The target is a response regulator from a Chitinophagaceae bacterium, possibly a single domain of it.

Target sequence: MRGHILLIDDDPDEWDIFNEALQQVCETCKCTYADGALDGLNMLRYIRPDVIFLDINMSKVNGFECLQRIKQIDNFSVVPVIIYSNGIQDETFAKAMKMGANACIRKPTGIPDLVKILSHVVHSEEPLSTIGTRFI

Starting minibinder sequence: MPKISKERFEKLKKFGDRMLRKLGKIKDPKRLKRKIESLMDQFEVYSLLFEEEDPEEKEVIEKAKKRIREMLRELREYGEKKLREYRRQ

Structure prediction before any mutation:
Amino acid sequence: MRGHILLIDDDPDEWDIFNEALQQVCETCKCTYADGALDGLNMLRYIRPDVIFLDINMSKVNGFECLQRIKQIDNFSVVPVIIYSNGIQDETFAKAMKMGANACIRKPTGIPDLVKILSHVVHSEEPLSTIGTRFI
Amino acid sequence: MPKISKERFEKLKKFGDRMLRKLGKIKDPKRLKRKIESLMDQFEVYSLLFEEEDPEEKEVIEKAKKRIREMLRELREYGEKKLREYRRQ
Repeated sequence: MRGHILLIDDDPDEWDIFNEALQQVCETCKCTYADGALDGLNMLRYIRPDVIFLDINMSKVNGFECLQRIKQIDNFSVVPVIIYSNGIQDETFAKAMKMGANACIRKPTGIPDLVKILSHVVHSEEPLSTIGTRFI
Repeated sequence: MPKISKERFEKLKKFGDRMLRKLGKIKDPKRLKRKIESLMDQFEVYSLLFEEEDPEEKEVIEKAKKRIREMLRELREYGEKKLREYRRQ
């Protein structure tokens, strides 16, 4: 079970949405929020999440650069990274997967769909790559 | 004053201000308690990003952290009291 999620997103309202959905999936699960890539990379010095949700569309540091840096950290090359963004084109998905992302998901329009995604991420033993096929 | 220390103090202040605004909007005692606990967990991780070596800057930052922790503890106690009162009805 993946009980600790790191959300890297420069919109703090996304953290509120994520927490609301996650509590419906698992009361003991936690979402740590990083306001942008630099905060997220620095937090990884002190925490080890079970999975990272990364918004590729951030203003200060390119999300692909953030993904690359996460995968270069020795202890985090095996931590799954899910790209979680609006306006994702197929070209963007392909690039992220080549750089080591484990899945790519368009941000859903509502909490019920996010609950379905998070339920799969937290509880499923299936490969995370099936999430991308199902929720793209 | 060094730019990094000033920016870090403003980030802590913004965290505190945002925290208070969000908590003030929650009427449901169960949601209030959960949000306070989530903010306490978040702040412990977030506070690790703010370390200063200069003694004067470190003192300012640590006082800001202490104030936010104290506020969160008081809010948690208030939230627990409100939840107990709600459950008695």

Nothing here is measured in a lab: all structures and outcomes are computed predictions.

What do Lys11Leu and Arg18His do together in the binder's first helix?

Result: The candidate is predicted to bind far worse. Originally, Lys11 forms a salt bridge with the target's Asp39, and Arg18 rests against its Pro12. Leucine cannot keep that bridge, but with no reliable complex modelled, neither mutation can be singled out. The starting design remains the incumbent, the best so far.

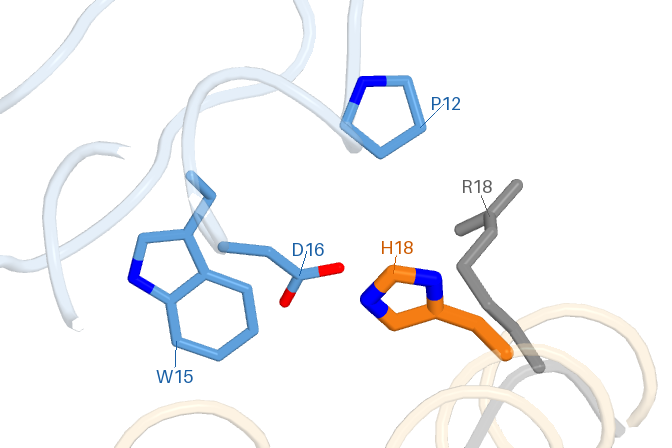
Arg18His overlaid on the earlier pose near target Pro12, Trp15 and Asp16, with the old side chain gray, the new one orange and target residues blue. In every panel, a dashed line is a polar contact in that particular model; the description keeps to bonds found in a majority of the models.

What happens with Lys22Ala, also in the first helix?

Result: Predicted affinity is about the same, so the incumbent stays. Lys22 lies against the target's Asp16 and pairs with its charge, whereas alanine makes no stable contact. This salt bridge appears dispensable.

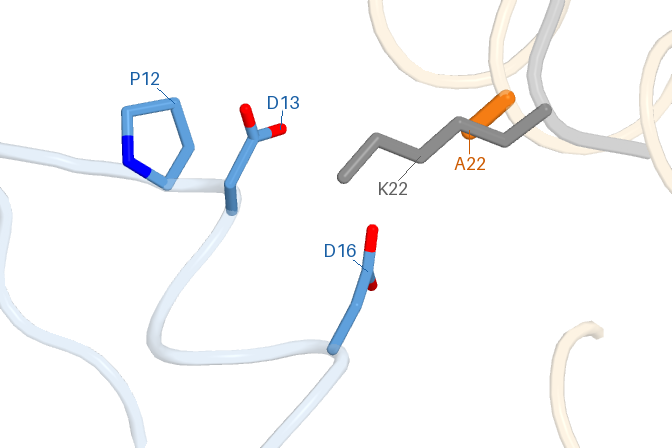
Lys22Ala with target Pro12, Asp13 and Asp16.

How do Lys35Gln and Leu49Tyr fare in the second helix?

Result: The pair is expected to reduce affinity and is dropped. Position 35 trades a salt bridge to the target's Asp16 for glancing contact with its Asn19, Glu20 and Gln23. Leu49 sits against target Asp39, Asn42 and Met43; tyrosine hydrogen-bonds to the first two and presses on Asn42 and Tyr46.

The binder shifts, bringing its Phe15 onto target Trp15 and its Arg18 into salt bridges with target Asp13 and Asp16. New contacts evidently need not mean a better design.

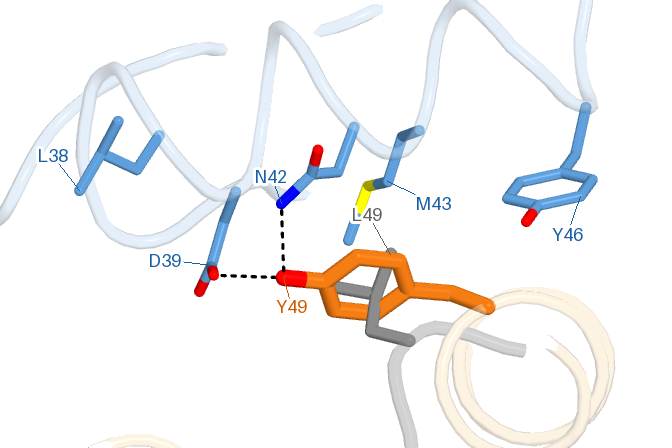
Leu49Tyr with target Leu38, Asp39, Asn42, Met43 and Tyr46.

What about Lys22Asn with Val45Lys?

Result: Binding is predicted to be far worse, with no dependable pose, and both are discarded. Val45, in the second helix, nestles against the target's Thr32, Met43 and Ile47. Since the Lys22 salt bridge seems expendable, a charge on this largely nonpolar patch is the likelier problem, though neither mutation is tested alone.

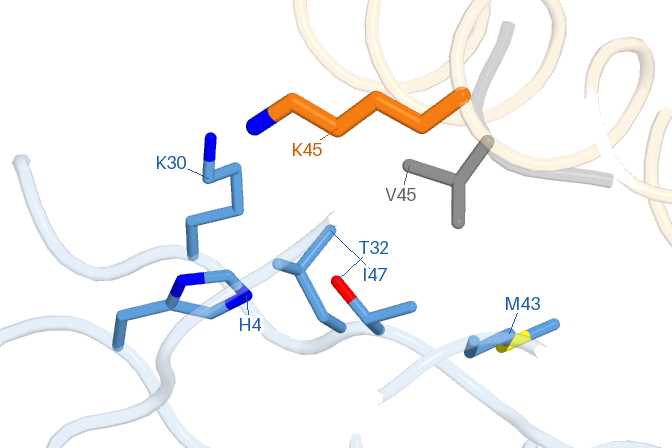
Val45Lys with target His4, Lys30, Thr32, Met43 and Ile47.

Does Arg18Leu change anything?

Result: Expected affinity is essentially unchanged, and the incumbent stands. Leucine touches the target's Pro12 as arginine does, while binder Lys22 gains a hydrogen bond to that proline's backbone and contact with target Trp15. Position 18 does not seem to need a charge here.

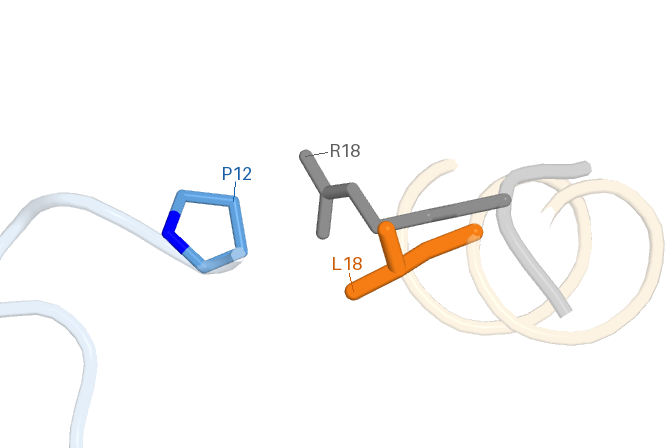
Arg18Leu with target Pro12.

What is the effect of Ser5Ala, near the start of the first helix?

Result: This candidate is predicted to bind better and becomes the incumbent. Neither residue has a lasting contact with the target, and binder Lys11 even loses its salt bridge to target Asp39. The contacts do not explain the gain.

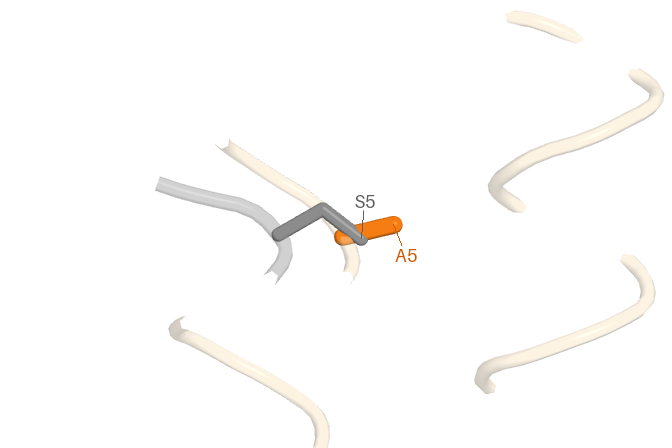
Ser5Ala, with no target residue close enough to draw.

With Ala5 in place, how does Lys14Arg do in the same helix?

Result: It is expected to reduce affinity and is not kept. Both side chains are positive and neither engages the target consistently, so the contacts offer no reason for the loss.

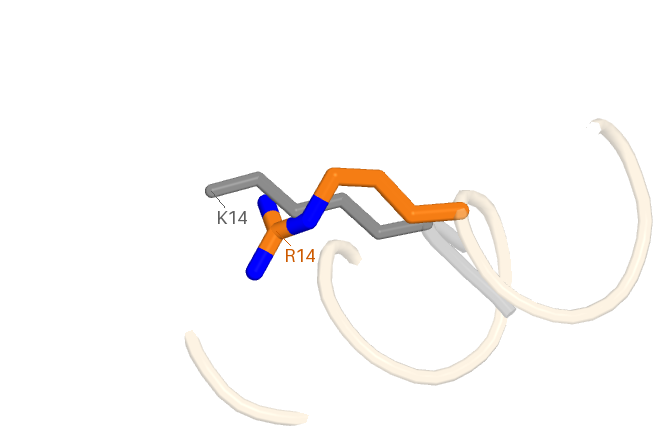
Lys14Arg, with no target residue near enough to show.

And the neighbouring mutation, Phe15Trp?

Result: The prediction is about level with the incumbent, which keeps Phe15. Neither ring holds a steady contact with the target. Binder Lys22 gains a salt bridge to target Asp13 and stops lying against Asp16, with no evident net benefit.

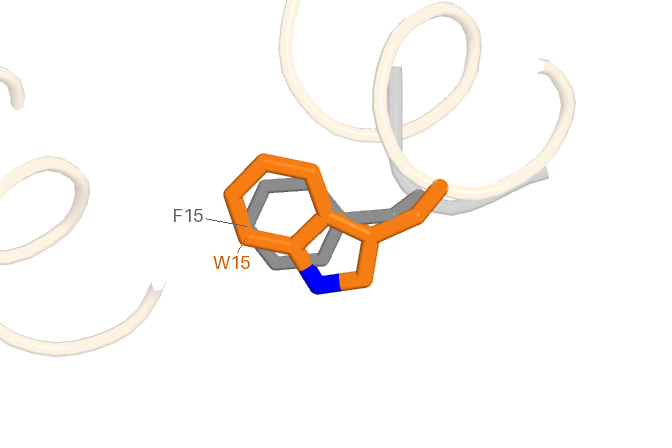
Phe15Trp, with no target residue within drawing range.

What follows from Leu48Glu in the second helix and Glu62Arg in the third?

Result: The candidate is predicted to bind far worse and is set aside. Leu48 leans on the target's Tyr46, while Glu62 has no regular target contact. No credible complex emerges. Glutamate may be a poor partner for the aromatic ring, but the charge reversal at 62 could also contribute.

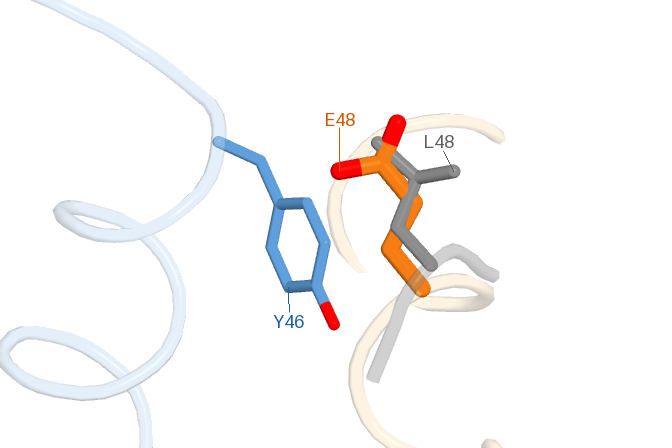
Leu48Glu overlaid on the earlier pose beside target Tyr46.

How does Arg18Tyr combine with Lys35Gln?

Result: Together they are expected to reduce affinity sharply, and neither is adopted. Arg18 has no stable target contact in this incumbent, while Lys35 pairs with target Asp16. The new pose is too uncertain to read. Both candidates carrying Gln35 lose ground, suggesting that the lysine matters, although each includes another mutation.

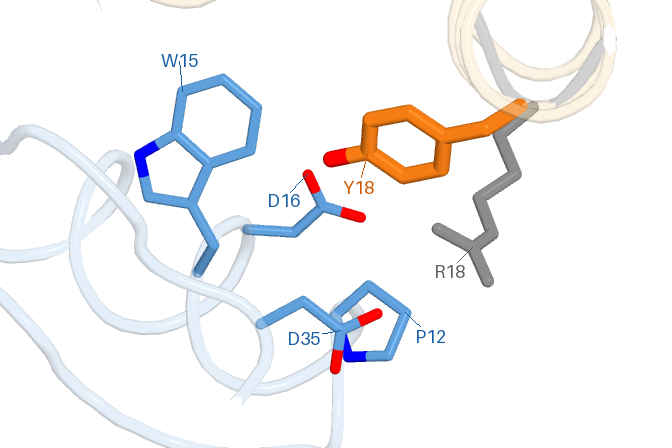
Arg18Tyr overlaid on the earlier pose near target Pro12, Trp15, Asp16 and Asp35.

What does Leu49Glu do by itself?

Result: Predicted binding is far worse, and Leu49 stays. In the incumbent, it covers the target's Asp39, Asn42, Met43 and Tyr46; with glutamate, no reliable pose is found. The mutation removes a hydrophobic side chain and puts a negative charge near Asp39, both plausible costs.

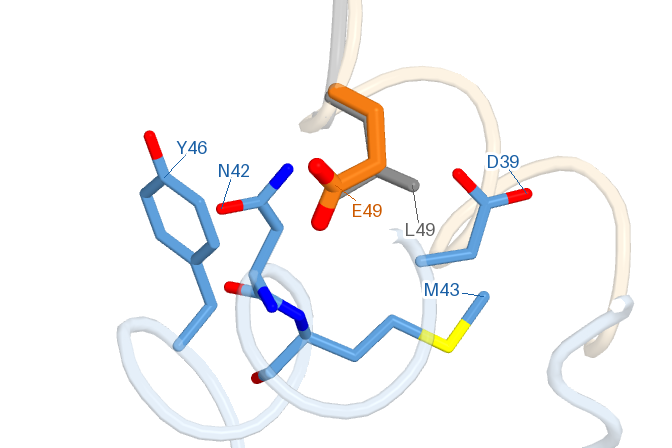
Leu49Glu overlaid on the earlier pose among target Asp39, Asn42, Met43 and Tyr46.

How does Gln42Lys fare in the second helix?

Result: It is expected to reduce affinity greatly and is rejected. Gln42 lies against the target's Trp15 and Tyr33 and hydrogen-bonds to the backbone of Tyr33, a strand residue. Lysine yields no trustworthy complex. A neutral amide, which can both donate and accept hydrogen bonds, probably suits this site better than a charged amine.

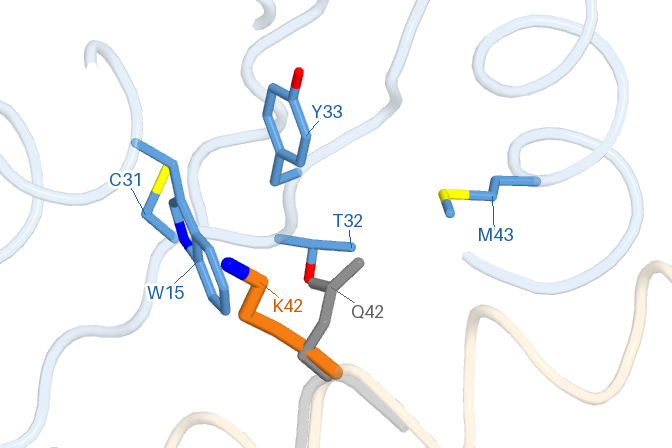
Gln42Lys overlaid on the earlier pose near target Trp15, Cys31, Thr32, Tyr33 and Met43.

What if Ser38Glu and Gln42Pro enter that helix together?

Result: This candidate is predicted to bind far worse, so the incumbent holds. Ser38 hydrogen-bonds to the target's Asn19, and Gln42 to its Tyr33 backbone; the mutated binder has no convincing pose. Proline lacks the amide and tends to break helices, which could suffice, but the role of Glu38 cannot be separated.

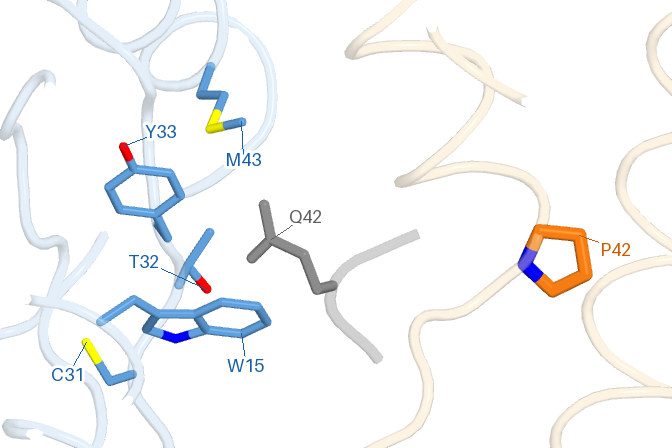
Gln42Pro overlaid on the earlier pose near target Trp15, Cys31, Thr32, Tyr33 and Met43.

What comes of Lys22Tyr?

Result: A large drop in affinity is predicted, and the mutation is left behind. Tyrosine still touches the target's Asp16 but forms no salt bridge. Alanine gives up that bridge without penalty, so the bulky ring is the more plausible cause.

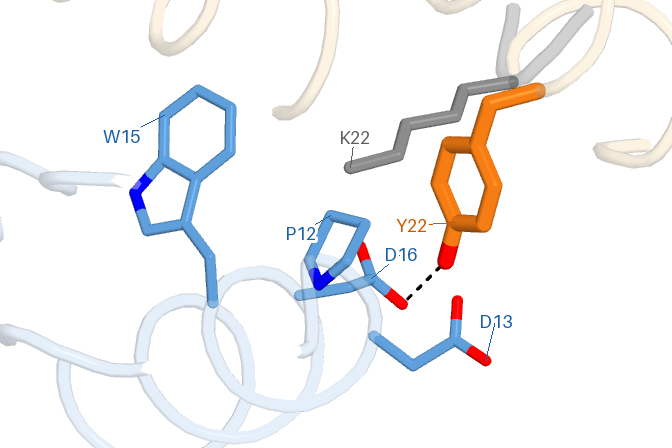
Lys22Tyr with target Pro12, Asp13, Trp15 and Asp16.

How does Leu49Asn compare with the incumbent?

Result: It is predicted to bind far worse and is not retained. No dependable pose replaces leucine's fit against target Asp39, Asn42, Met43 and Tyr46. Asparagine is neutral, so charge repulsion cannot explain every loss here. Alongside the glutamate and tyrosine candidates, this suggests a preference for a medium-sized nonpolar side chain.

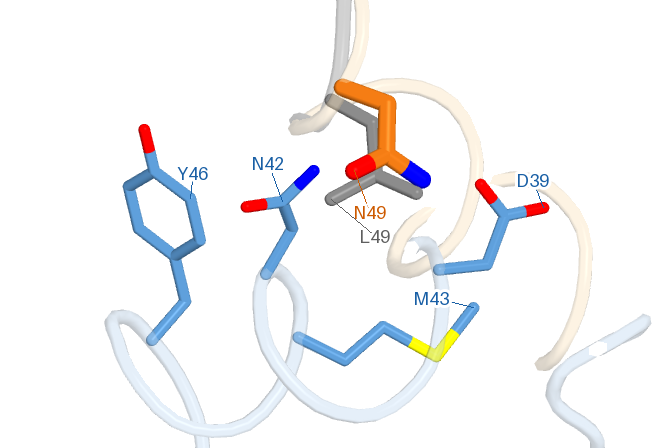
Leu49Asn overlaid on the earlier pose among target Asp39, Asn42, Met43 and Tyr46.

What do Met19Arg and Lys22Leu do in the first helix?

Result: They are expected to enhance affinity greatly, and the candidate becomes the incumbent. Met19 has no steady target contact, but Arg19 forms salt bridges with the target's Asp13 and Asp16, rests on its Pro12 and hydrogen-bonds to that proline's backbone. Position 22 loses its hold on Asp16, as leucine makes no lasting contact.

Elsewhere, binder Glu7 pairs with target Lys60, binder Arg8 pairs with target Asp39, and binder Lys11 hydrogen-bonds to the backbone of target Asp35. Binder Val45 loses touch with target Ile47. The positive charge seems better placed at 19, where it reaches two aspartates, but neither mutation is isolated, so they share the credit.

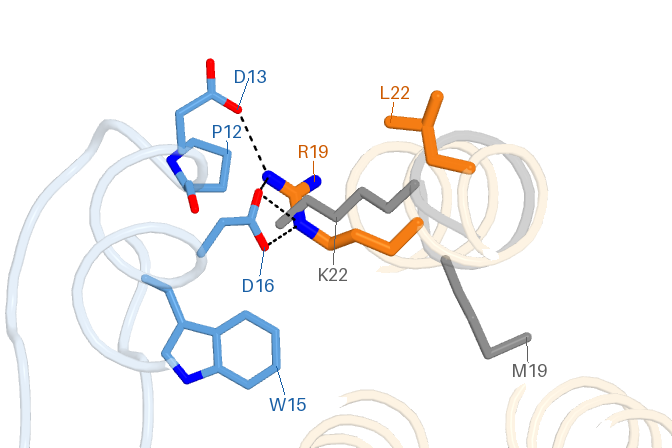
Met19Arg and Lys22Leu with target Pro12, Asp13, Trp15 and Asp16.

The best design overall carries Ser5Ala, Met19Arg and Lys22Leu. It is predicted to bind far better than the start, with a confidently modelled interface.

Final sequence: MPKIAKERFEKLKKFGDRRLRLLGKIKDPKRLKRKIESLMDQFEVYSLLFEEEDPEEKEVIEKAKKRIREMLRELREYGEKKLREYRRQ

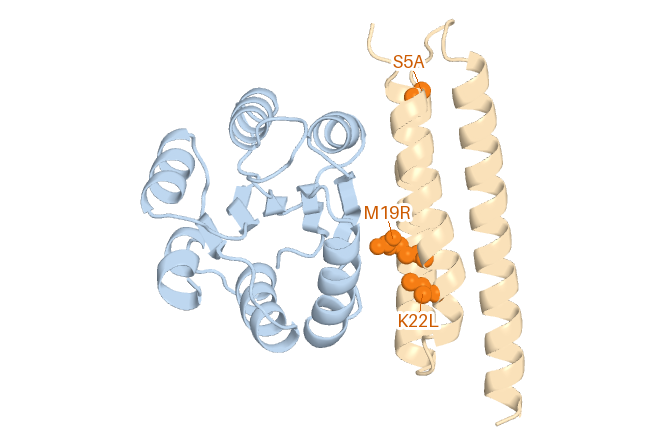
The final complex, with the target pale blue, the binder pale orange and side chains that differ from the start as orange spheres.

For this target, the predictions favor a binder whose second helix offers a neutral amide and nonpolar side chains. Gln42 meets the target's Trp15 and Tyr33, and Leu49 covers its Met43 and neighbours; these two have the clearest support from single mutations. Binder Val45 on target Thr32 and Met43, and binder Leu48 on target Tyr46, also seem to need nonpolar character. Binder Phe15, Ser38 and Leu39 gather around target Trp15.

Around this core, the predictions favor complementary charges. The binder's Arg18, Arg19 and Lys35 face the target's Asp13 and Asp16, and its Arg8 and Lys11 face Asp39. Binder Lys30 and Arg31 pair with target Glu27 and Glu20, and binder Glu7 and Glu52 with target Lys60 and Arg45, though many of these pairs are untested.

On the binder, the predictions argue against polar or charged residues at 49, lysine at 42, tyrosine at 22 and arginine at 14. Less certainly, they disfavor charges at 45 and 48, proline at 42 and glutamine at 35. They favor alanine over serine at position 5, although no contact shows why.